# Changes to a nanobody against a DUF5071 domain-containing protein

The target was a DUF5071 domain-containing protein from Lachnospiraceae.

Target sequence: MGTDIDTIFKMLSWNSSEKEQLRGIDEAKKIEYLSVLFQPIEDKSVWENCAKVISSKSDNELKKYMNNMFEWIKDMNWPGAFDIYARIKRMNVDCIMENYIYAIKIALKYQDINWLDYLSGLIENPEVYKLLPEEYQKLMTKYYNDFWKE

Starting nanobody, numbered sequentially along the chain: QVQLVESGGGSVQAGGSLRLSCAASGSISSIHLMAWFRQAPGKGREGVAVIQGSEMYPDAVKGRFTISQDNAKNTLYLQMNSLKPEDTAMYYCAAVPRYDIGGSGFRAKNMDYWGQGTQVTVSS

Predicted starting complex, target first:
């Protein structure tokens, strides 16, 4: 009999002790339906530890959640966003390109400049850059060059 | 709040190393994200390292600079290796608290707390 989801999320909170958070992470790694771990809207205090659990999963387990992964990096000040970003960068290119192109398209549609900034970082991988449509290669290069400057 | 105090700056020859420290005090359990910025004379301020669990770096310092935290000492570090004259700048520590998350990222304008800075000078 596993620990119920509400108890796991209580342990995952920033407000729980370090020992409880580590136990919560261990319990959350057993969760099969990963969708519950993606930015649980009720409580941002659990997001960082949820991202750690998600980051521990294989490329195969994560590939169907790639839209959720890219959504999480819309604001790099969101808890867990750095871990999710690093995890995306470690994924096999085949797992990410369709969703990456989709995220760029949506960010352009809504003029989400911050999201475009963060998305541009993926062109550090030459295989990612090469697989982008030419118009997106140019666009991402522009954002990438300006990313860290004020 | 939170108070941030940088140290470890100084003068060094090109190719040398320095380790900057940023001691945090006050309501430090509320800190969510920490970063190092730099500003050279006559230039804008730019990010050089940021940490929130994982780290990120611009190309200009990647592989040469390493950000790290020592939670027991509430101290942020910037290890700077293979220093170049273009690394000459005032270096600032900055932080975002947990009560100000969701504020569009880790740019200078998003930082709530700043140190006073420490000068790094790299001579040819």
């Amino acid at each position: 009999m596993g620990t119920d989801i509400d108890t796991i999320f209580k342990m995952l909170s920033w407000n729980s002790s370090e020992k409880e958070q580590l136990r919560g992470i261990d319990e959350a790694k057993k969760i099969e339906y990963l969708s519950v771990l993606f930015q649980p809207i009720e409580d941002k205090s659990v997001w960082e530890n949820c991202a750690k659990v998600i980051s521990s999963k294989s490329d195969n387990e994560l590939k169907k959640y790639m839209n959720n992964m890219f959504e999480w990096i819309k604001d790099m000040n969101w808890p867990g966003a750095f871990d999710i970003y690093a995890r995306i960068k470690r994924m096999n290119v085949d797992c990410i390109m369709e969703n990456y192109i989709y995220a760029i398209k949506i960010a352009l549609k809504y003029q989400d400049i911050n999201w475009l900034d963060y998305l541009s970082g993926l062109i550090e991988n030459p295989e990612v850059y090469k697989l982008l449509p030419e118009e997106y290669q140019k666009l991402m290069t522009k954002y990438y060059n300006d990313f860290w400057k004020e | 709040q939170v108070q941030l105090v940088e140290s470890g700056g100084g003068s060094v020859q090109a190719g040398g190393s320095l380790r900057l420290s940023c001691a945090a005090s006050g309501s430090i359990s509320s800190i969510h994200l920490m970063a190092w910025f730099r500003q050279a004379p006559g230039k804008g301020r730019e990010g050089v390292a940021v940490i929130q669990g994982s780290e990120m770096y611009p190309d200009a310092v990647k592989g040469r600079f390493t950000i790290s935290q020592d939670n027991a000492k509430n101290t942020l570090y910037l290890q700077m290796n293979s220093l170049k004259p273009e690394d000459t700048a005032m270096y600032y520590c900055a932080a975002v608290p947990r009560y100000d998350i969701g504020g569009s990222g880790f740019r200078a304008k998003n930082m709530d707390y700043w140190g006073q800075g420490t000068q790094v000078t790299v001579s040819s």

All structures and effects described here were predicted by computation, and none was measured.

## Step 1: L33A and G53Y

L33A in CDR1 with G53Y in CDR2 was expected to reduce affinity greatly. The binder's L33 had rested against target F82, while its G53 had only grazed target D83. The variant could not be placed reliably, so its contacts were unknown. The starting design remained the template, the best design so far and the basis for further changes.

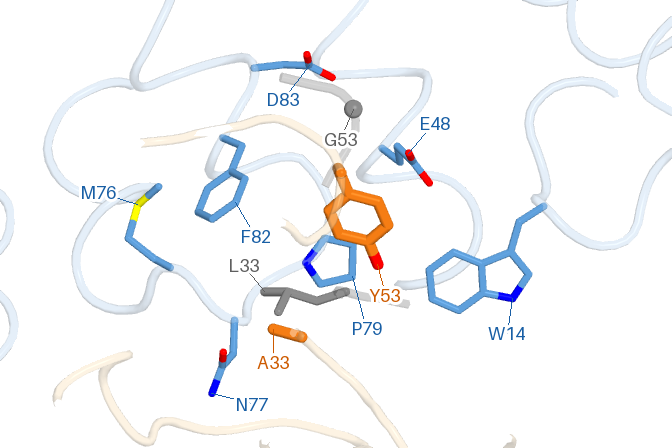
G53Y and L33A near target N77, F82 and D83, with old side chains gray, new ones orange and target residues blue. Each close-up shows one of several predicted models, with close polar atoms joined by dashes; the text goes by what most predictions agree on, which may be fewer bonds.

## Step 2: V50I and A108R

A large reduction in affinity was expected from V50I in CDR2 with A108R in CDR3. Isoleucine kept valine's packing against target F82 and W148. Arginine, despite its complementary charge, hardly reached target E150, where alanine had packed and made a backbone hydrogen bond. The binder's S104 also lost its backbone bonds to target D75 and Y118, suggesting a shifted loop. Neither change was kept.

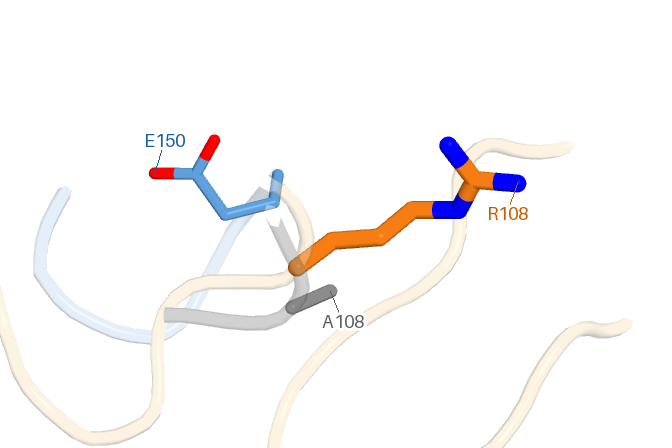
A108R beside target E150.

## Step 3: S54V and G105E

Together, S54V in CDR2 and G105E in CDR3 were expected to reduce affinity. Valine still met target F82 but lacked the hydroxyl for serine's hydrogen bond to target D83. Glutamate gave up glycine's backbone bond to target D75 and lay against target N114, close to the like charge of D117. Either the lost bonds or repulsion could have been responsible, and the template stayed as it was.

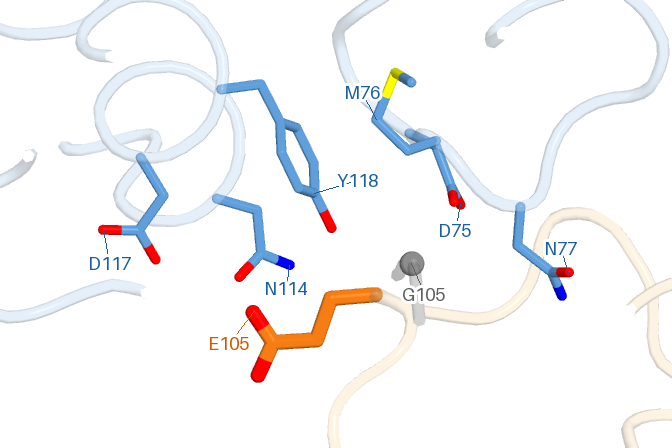
G105E with target D75, N114 and D117.

## Step 4: P58V and G102D

P58V in CDR2 with G102D in CDR3 was expected to leave affinity about the same. Valine packed against target W148 as proline had. Where glycine had made little contact, aspartate formed a salt bridge with target K44 and a hydrogen bond to W78, but approached the negative D75. The binder's G103 and S104 lost their backbone bonds to that same aspartate, perhaps cancelling the gains. The pair was not adopted.

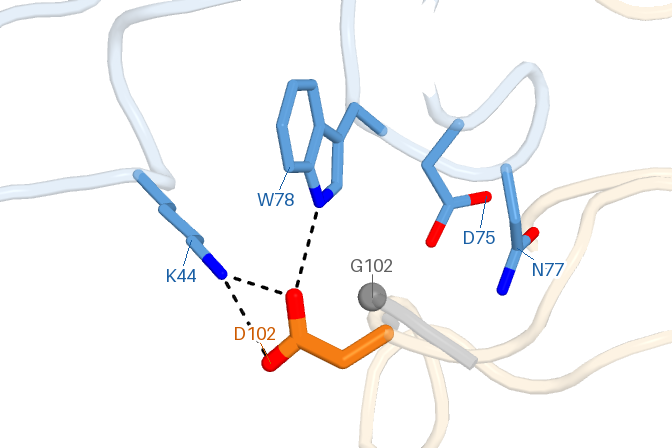
G102D among target K44, D75, N77 and W78.

## Step 5: L33Y and G103N

Affinity was expected to fall with L33Y in CDR1 and G103N in CDR3. Tyrosine lay against target N77 and gave up leucine's hydrophobic contact with target F82. Asparagine lost glycine's backbone bond to target D75, and the binder's F106 parted from target Y118. The larger side chains may have fitted poorly, and both were discarded.

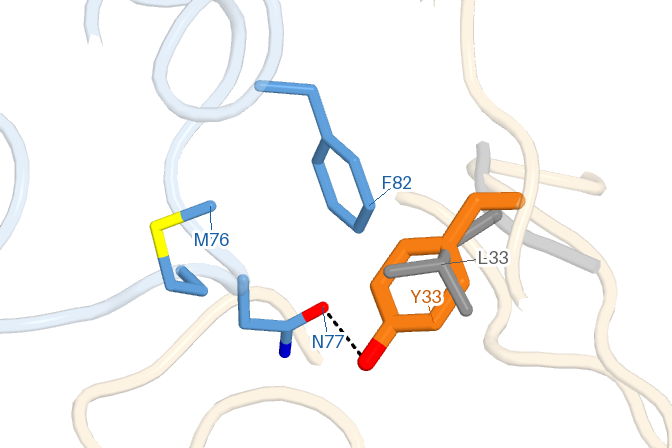
L33Y near target M76, N77 and F82.

## Step 6: D59Q and S104Q

No appreciable difference in affinity was expected from D59Q in CDR2 with S104Q in CDR3. Q59 preserved the packing and hydrogen bond with target Y144 while removing a negative charge near target E124. Q104 kept serine's backbone bond to target D75 but lost the one to Y118. Relief of repulsion may have balanced lost bonding, and the template stood.

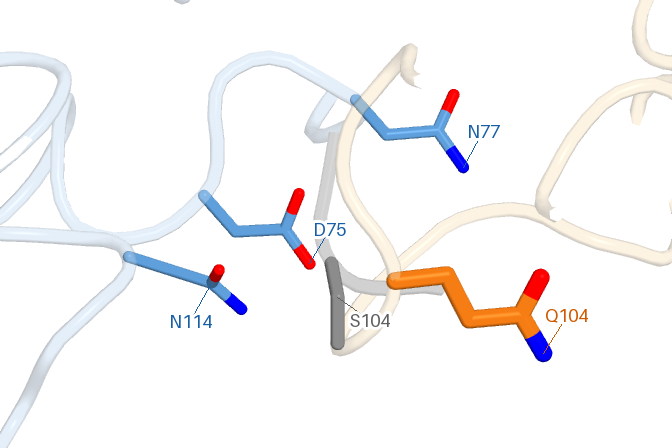
S104Q near target D75, N77 and N114.

## Step 7: R98I and F106M

The CDR3 pair R98I and F106M was expected to reduce affinity. Isoleucine took over arginine's contact with target W14. The binder's F106 had sat among target M76, F82, Y118, F147 and W148, and methionine reached all but W148. A flexible chain probably filled this aromatic pocket less well than a ring, although backbone bonds to target D75 and N77 also disappeared. Both changes were dropped.

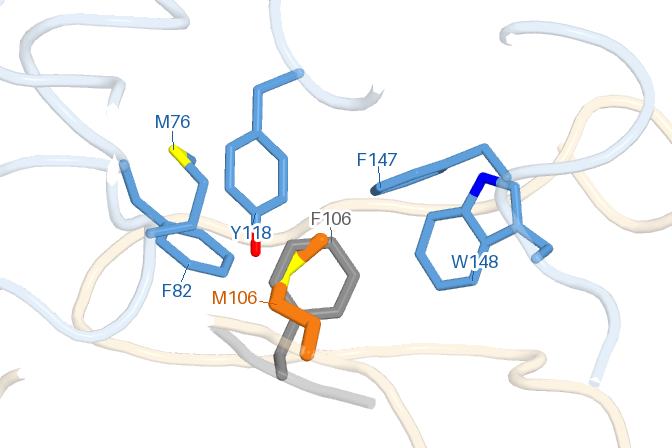
F106M among target M76, F82, Y118, F147 and W148.

## Step 8: Y57H and G102D

Combining Y57H in CDR2 with G102D in CDR3 was expected to reduce affinity. Histidine, like tyrosine, only brushed target W148. Aspartate again paired with target K44, this time without a bond to W78, and the binder's S104 again lost its backbone bond to target D75. The contacts did not clearly explain the difference from step 4. The template was retained.

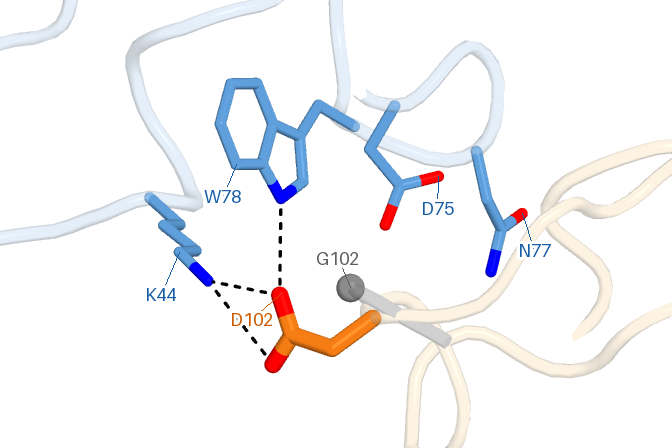
G102D with target K44, D75, N77 and W78.

## Step 9: R98K and S104G

The CDR3 pair R98K and S104G was expected to enhance affinity. Lysine kept arginine's packing on target W14, and glycine kept serine's backbone bonds to target D75 and Y118. The differences arose elsewhere: the binder's R107 gained contact with target F147 and a bond to the K149 backbone, and framework R45 formed a salt bridge with target E150, though two other hydrogen bonds vanished. Glycine may have let the loop settle more comfortably, but neither change was tested alone. This variant became the template.

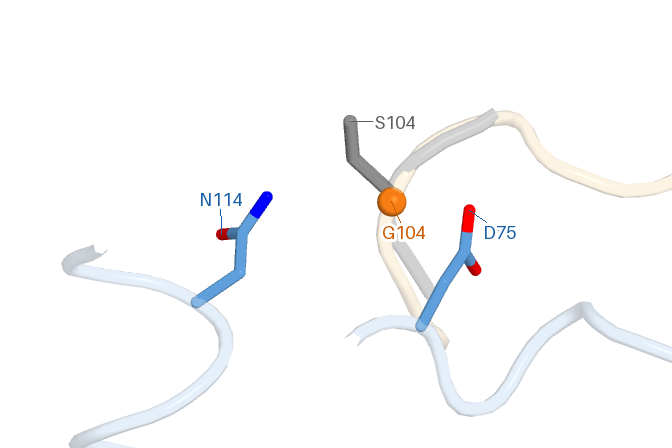
S104G near target D75 and N114.

## Step 10: G102E and R107W

G102E and R107W, both in CDR3, were expected to reduce affinity sharply. Glutamate added a salt bridge with target K44. Tryptophan packed against target F82 but gave up arginine's salt bridge with target D117 and its contacts with F147 and K149. The neighbouring binder F106 also lost target M76, suggesting a disturbed pocket. The pair was set aside.

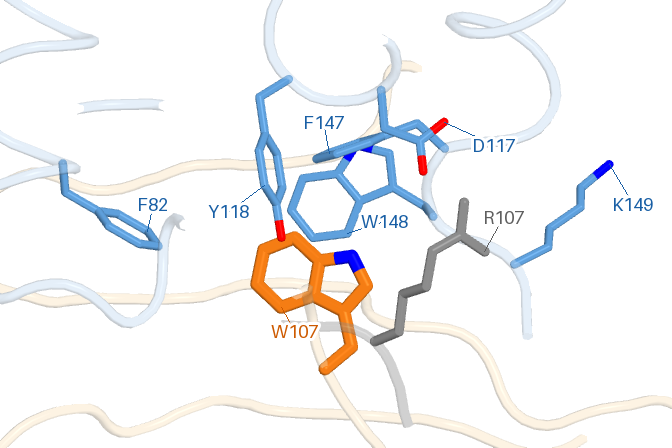
R107W near target F82, D117, F147 and K149.

## Step 11: P58S and F106Q

With P58S in CDR2 and F106Q in CDR3, a steep reduction in affinity was expected. Serine still touched target W148, as proline had. Glutamine retained only target F147 from phenylalanine's pocket, plausibly because a polar amide suited those hydrophobic walls poorly. Neither change went forward.

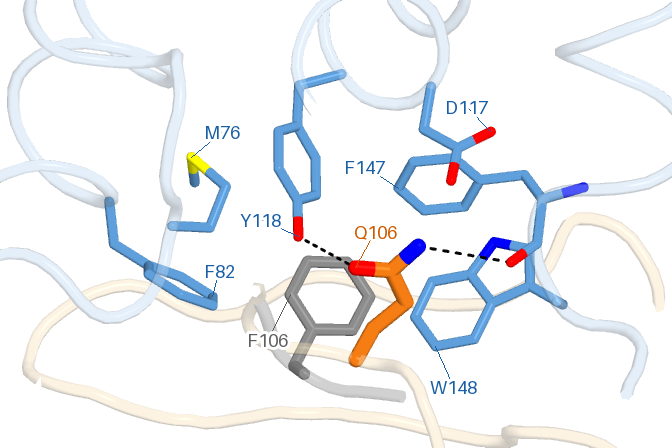
F106Q among target M76, F82, Y118, F147 and W148.

## Step 12: S54D and F106Y

S54D in CDR2 with F106Y in CDR3 was expected to reduce affinity. Aspartate stayed against target F82 but replaced serine's hydrogen bond to target D83 with a clash of like charges. Tyrosine kept all of phenylalanine's pocket partners. Repulsion was the more visible explanation, though burying a hydroxyl could also have carried a cost. The template was unchanged.

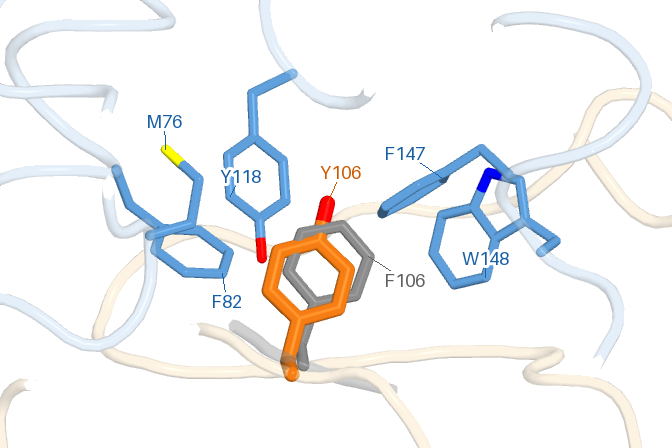
F106Y with target M76, F82, Y118, F147 and W148.

## Step 13: Q52N and P58W

Enhanced affinity was expected from Q52N and P58W in CDR2. The shorter asparagine kept glutamine's contact with target F82 and added a hydrogen bond to target E48. Tryptophan extended proline's packing on target W148 to F147 and bonded to the F147 backbone. The binder's S54 and D59 gained backbone bonds to target D83 and W148, respectively. A closer CDR2 fit apparently outweighed the loss of framework contacts with target K149 and E150, and both changes entered the template.

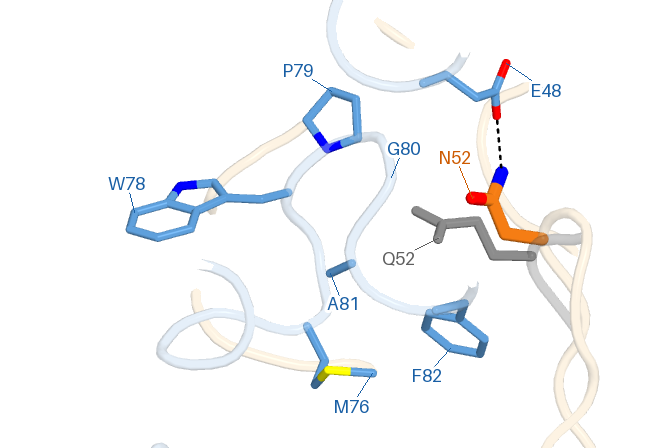
Q52N near target E48, G80 and F82.

## Step 14: G53L and R107L

G53L in CDR2 with R107L in CDR3 was expected to reduce affinity severely. No dependable binding arrangement emerged. L107 could not have supplied arginine's salt bridge with target D117, and, as in step 1, a bulky residue had replaced the binder's G53 beside target D83. Either might have mattered, and both were rejected.

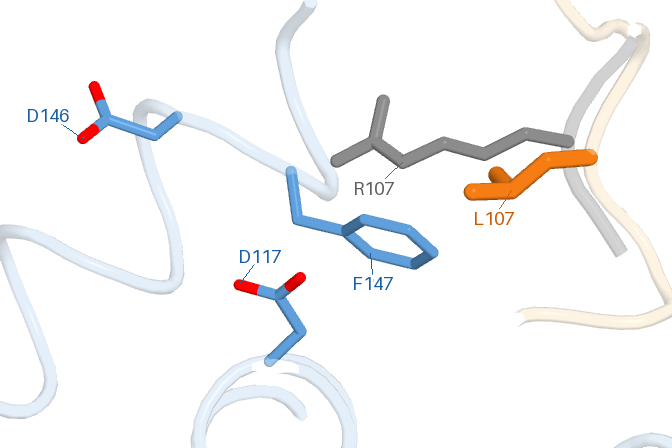
R107L, laid onto the earlier design's pose, near target D117, D146 and F147.

## Step 15: H32D and S54N

Affinity was expected to drop substantially with H32D in CDR1 and S54N in CDR2. Histidine had hydrogen-bonded to target N77 and packed on P79, whereas aspartate made only marginal contact with N77. Asparagine kept serine's side-chain bond to target D83 and reached A86, but lost the backbone bond to D83. The binder's N52 also released target E48. Both loops seemed less well anchored, and the template was kept.

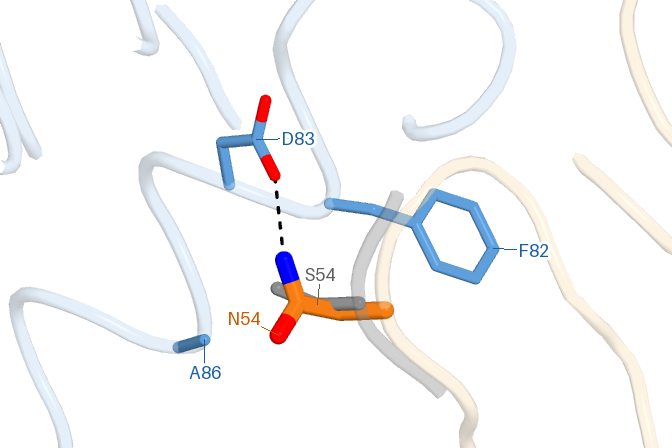
S54N with target F82, D83 and A86.

## Step 16: L33I and D100N

L33I in CDR1 with D100N in CDR3 was expected to enhance affinity. Isoleucine preserved leucine's packing on target F82 and added contact with target N77. Asparagine lost aspartate's backbone bond to N77, but the binder's G105 gained one to that residue. A better fit around N77 was plausible, although these small differences did not settle the cause. The variant became the template.

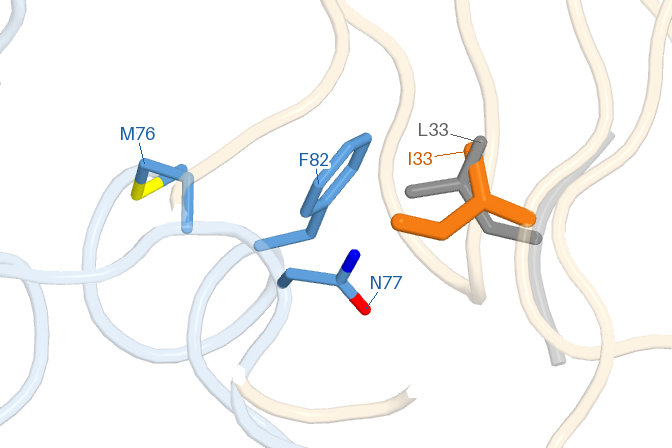
L33I beside target M76, N77 and F82.

## Step 17: W58P and I101F

A large reduction in affinity was expected when W58P in CDR2 accompanied I101F in CDR3. Returning to proline removed the packing and hydrogen bond with target F147. Phenylalanine touched only target K44, whereas isoleucine had also met W14 and P79. Framework backbone bonds returned, but the binder's N52 and S54 lost their bonds to target E48 and D83. Neither change was retained.

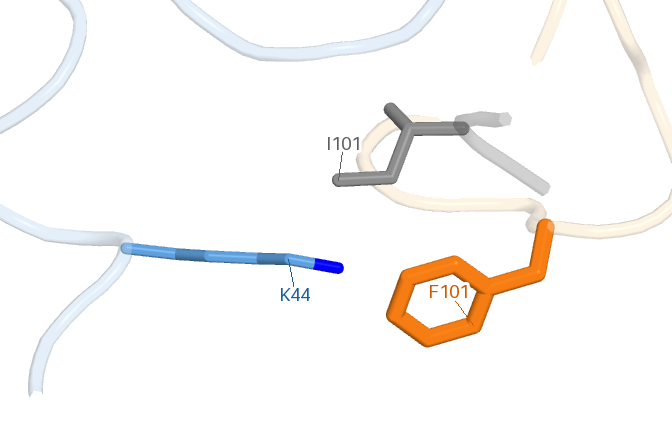
I101F beside target K44, with the old binder laid onto the new pose.

## Step 18: S54V and K98P

S54V in CDR2 with K98P in CDR3 was expected to reduce affinity considerably. Valine touched target F82 and D83 without serine's hydrogen bonds. Proline lost lysine's contact with target W14, and the binder's Y99 met W14 while I101 left it, suggesting that the rigid proline had reshaped the loop. The template stayed in place.

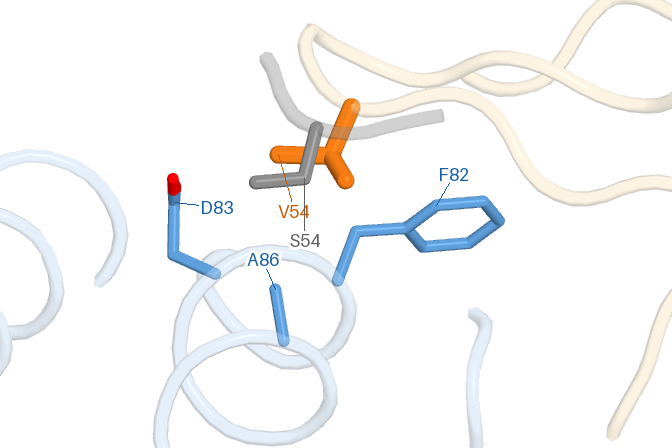
S54V near target F82, D83 and A86.

## The final design

The best design was the template from step 16, carrying L33I, Q52N, P58W, R98K, D100N and S104G. Its interface was predicted with confidence, and it was expected to enhance affinity greatly over the start.

Final sequence: QVQLVESGGGSVQAGGSLRLSCAASGSISSIHIMAWFRQAPGKGREGVAVINGSEMYWDAVKGRFTISQDNAKNTLYLQMNSLKPEDTAMYYCAAVPKYNIGGGGFRAKNMDYWGQGTQVTVSS

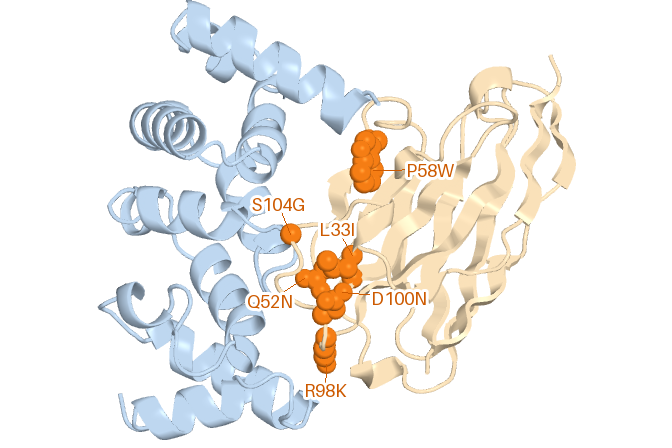
The final complex, with the target pale blue, the binder pale orange and side chains that differ from the start as orange spheres.

## What the target wants from a binder

Because changes came in pairs, preferences at single positions remained inferences. The predictions favored hydrophobic coverage of the target's aromatic patch: binder F106 among target M76, F82, Y118, F147 and W148, binder W58 against F147 and W148, and binder I33, V50 and M56 against F82. Nearby, they favored binder K98 and I101 on target W14.

Around this core they favored compact hydrogen-bonding side chains, with binder H32 at target N77, N52 at E48 and S54 at D83. Binder R107 supplied a positive charge for target D117, and the glycines at binder 104 and 105 offered backbone bonds to target D75, Y118 and N77.

The predictions argued against bulk at binder 53, proline at 98, acidic residues at 32, 54 or 105, and replacing F106 or R107. A salt bridge from binder 102 to target K44 never came with a predicted gain.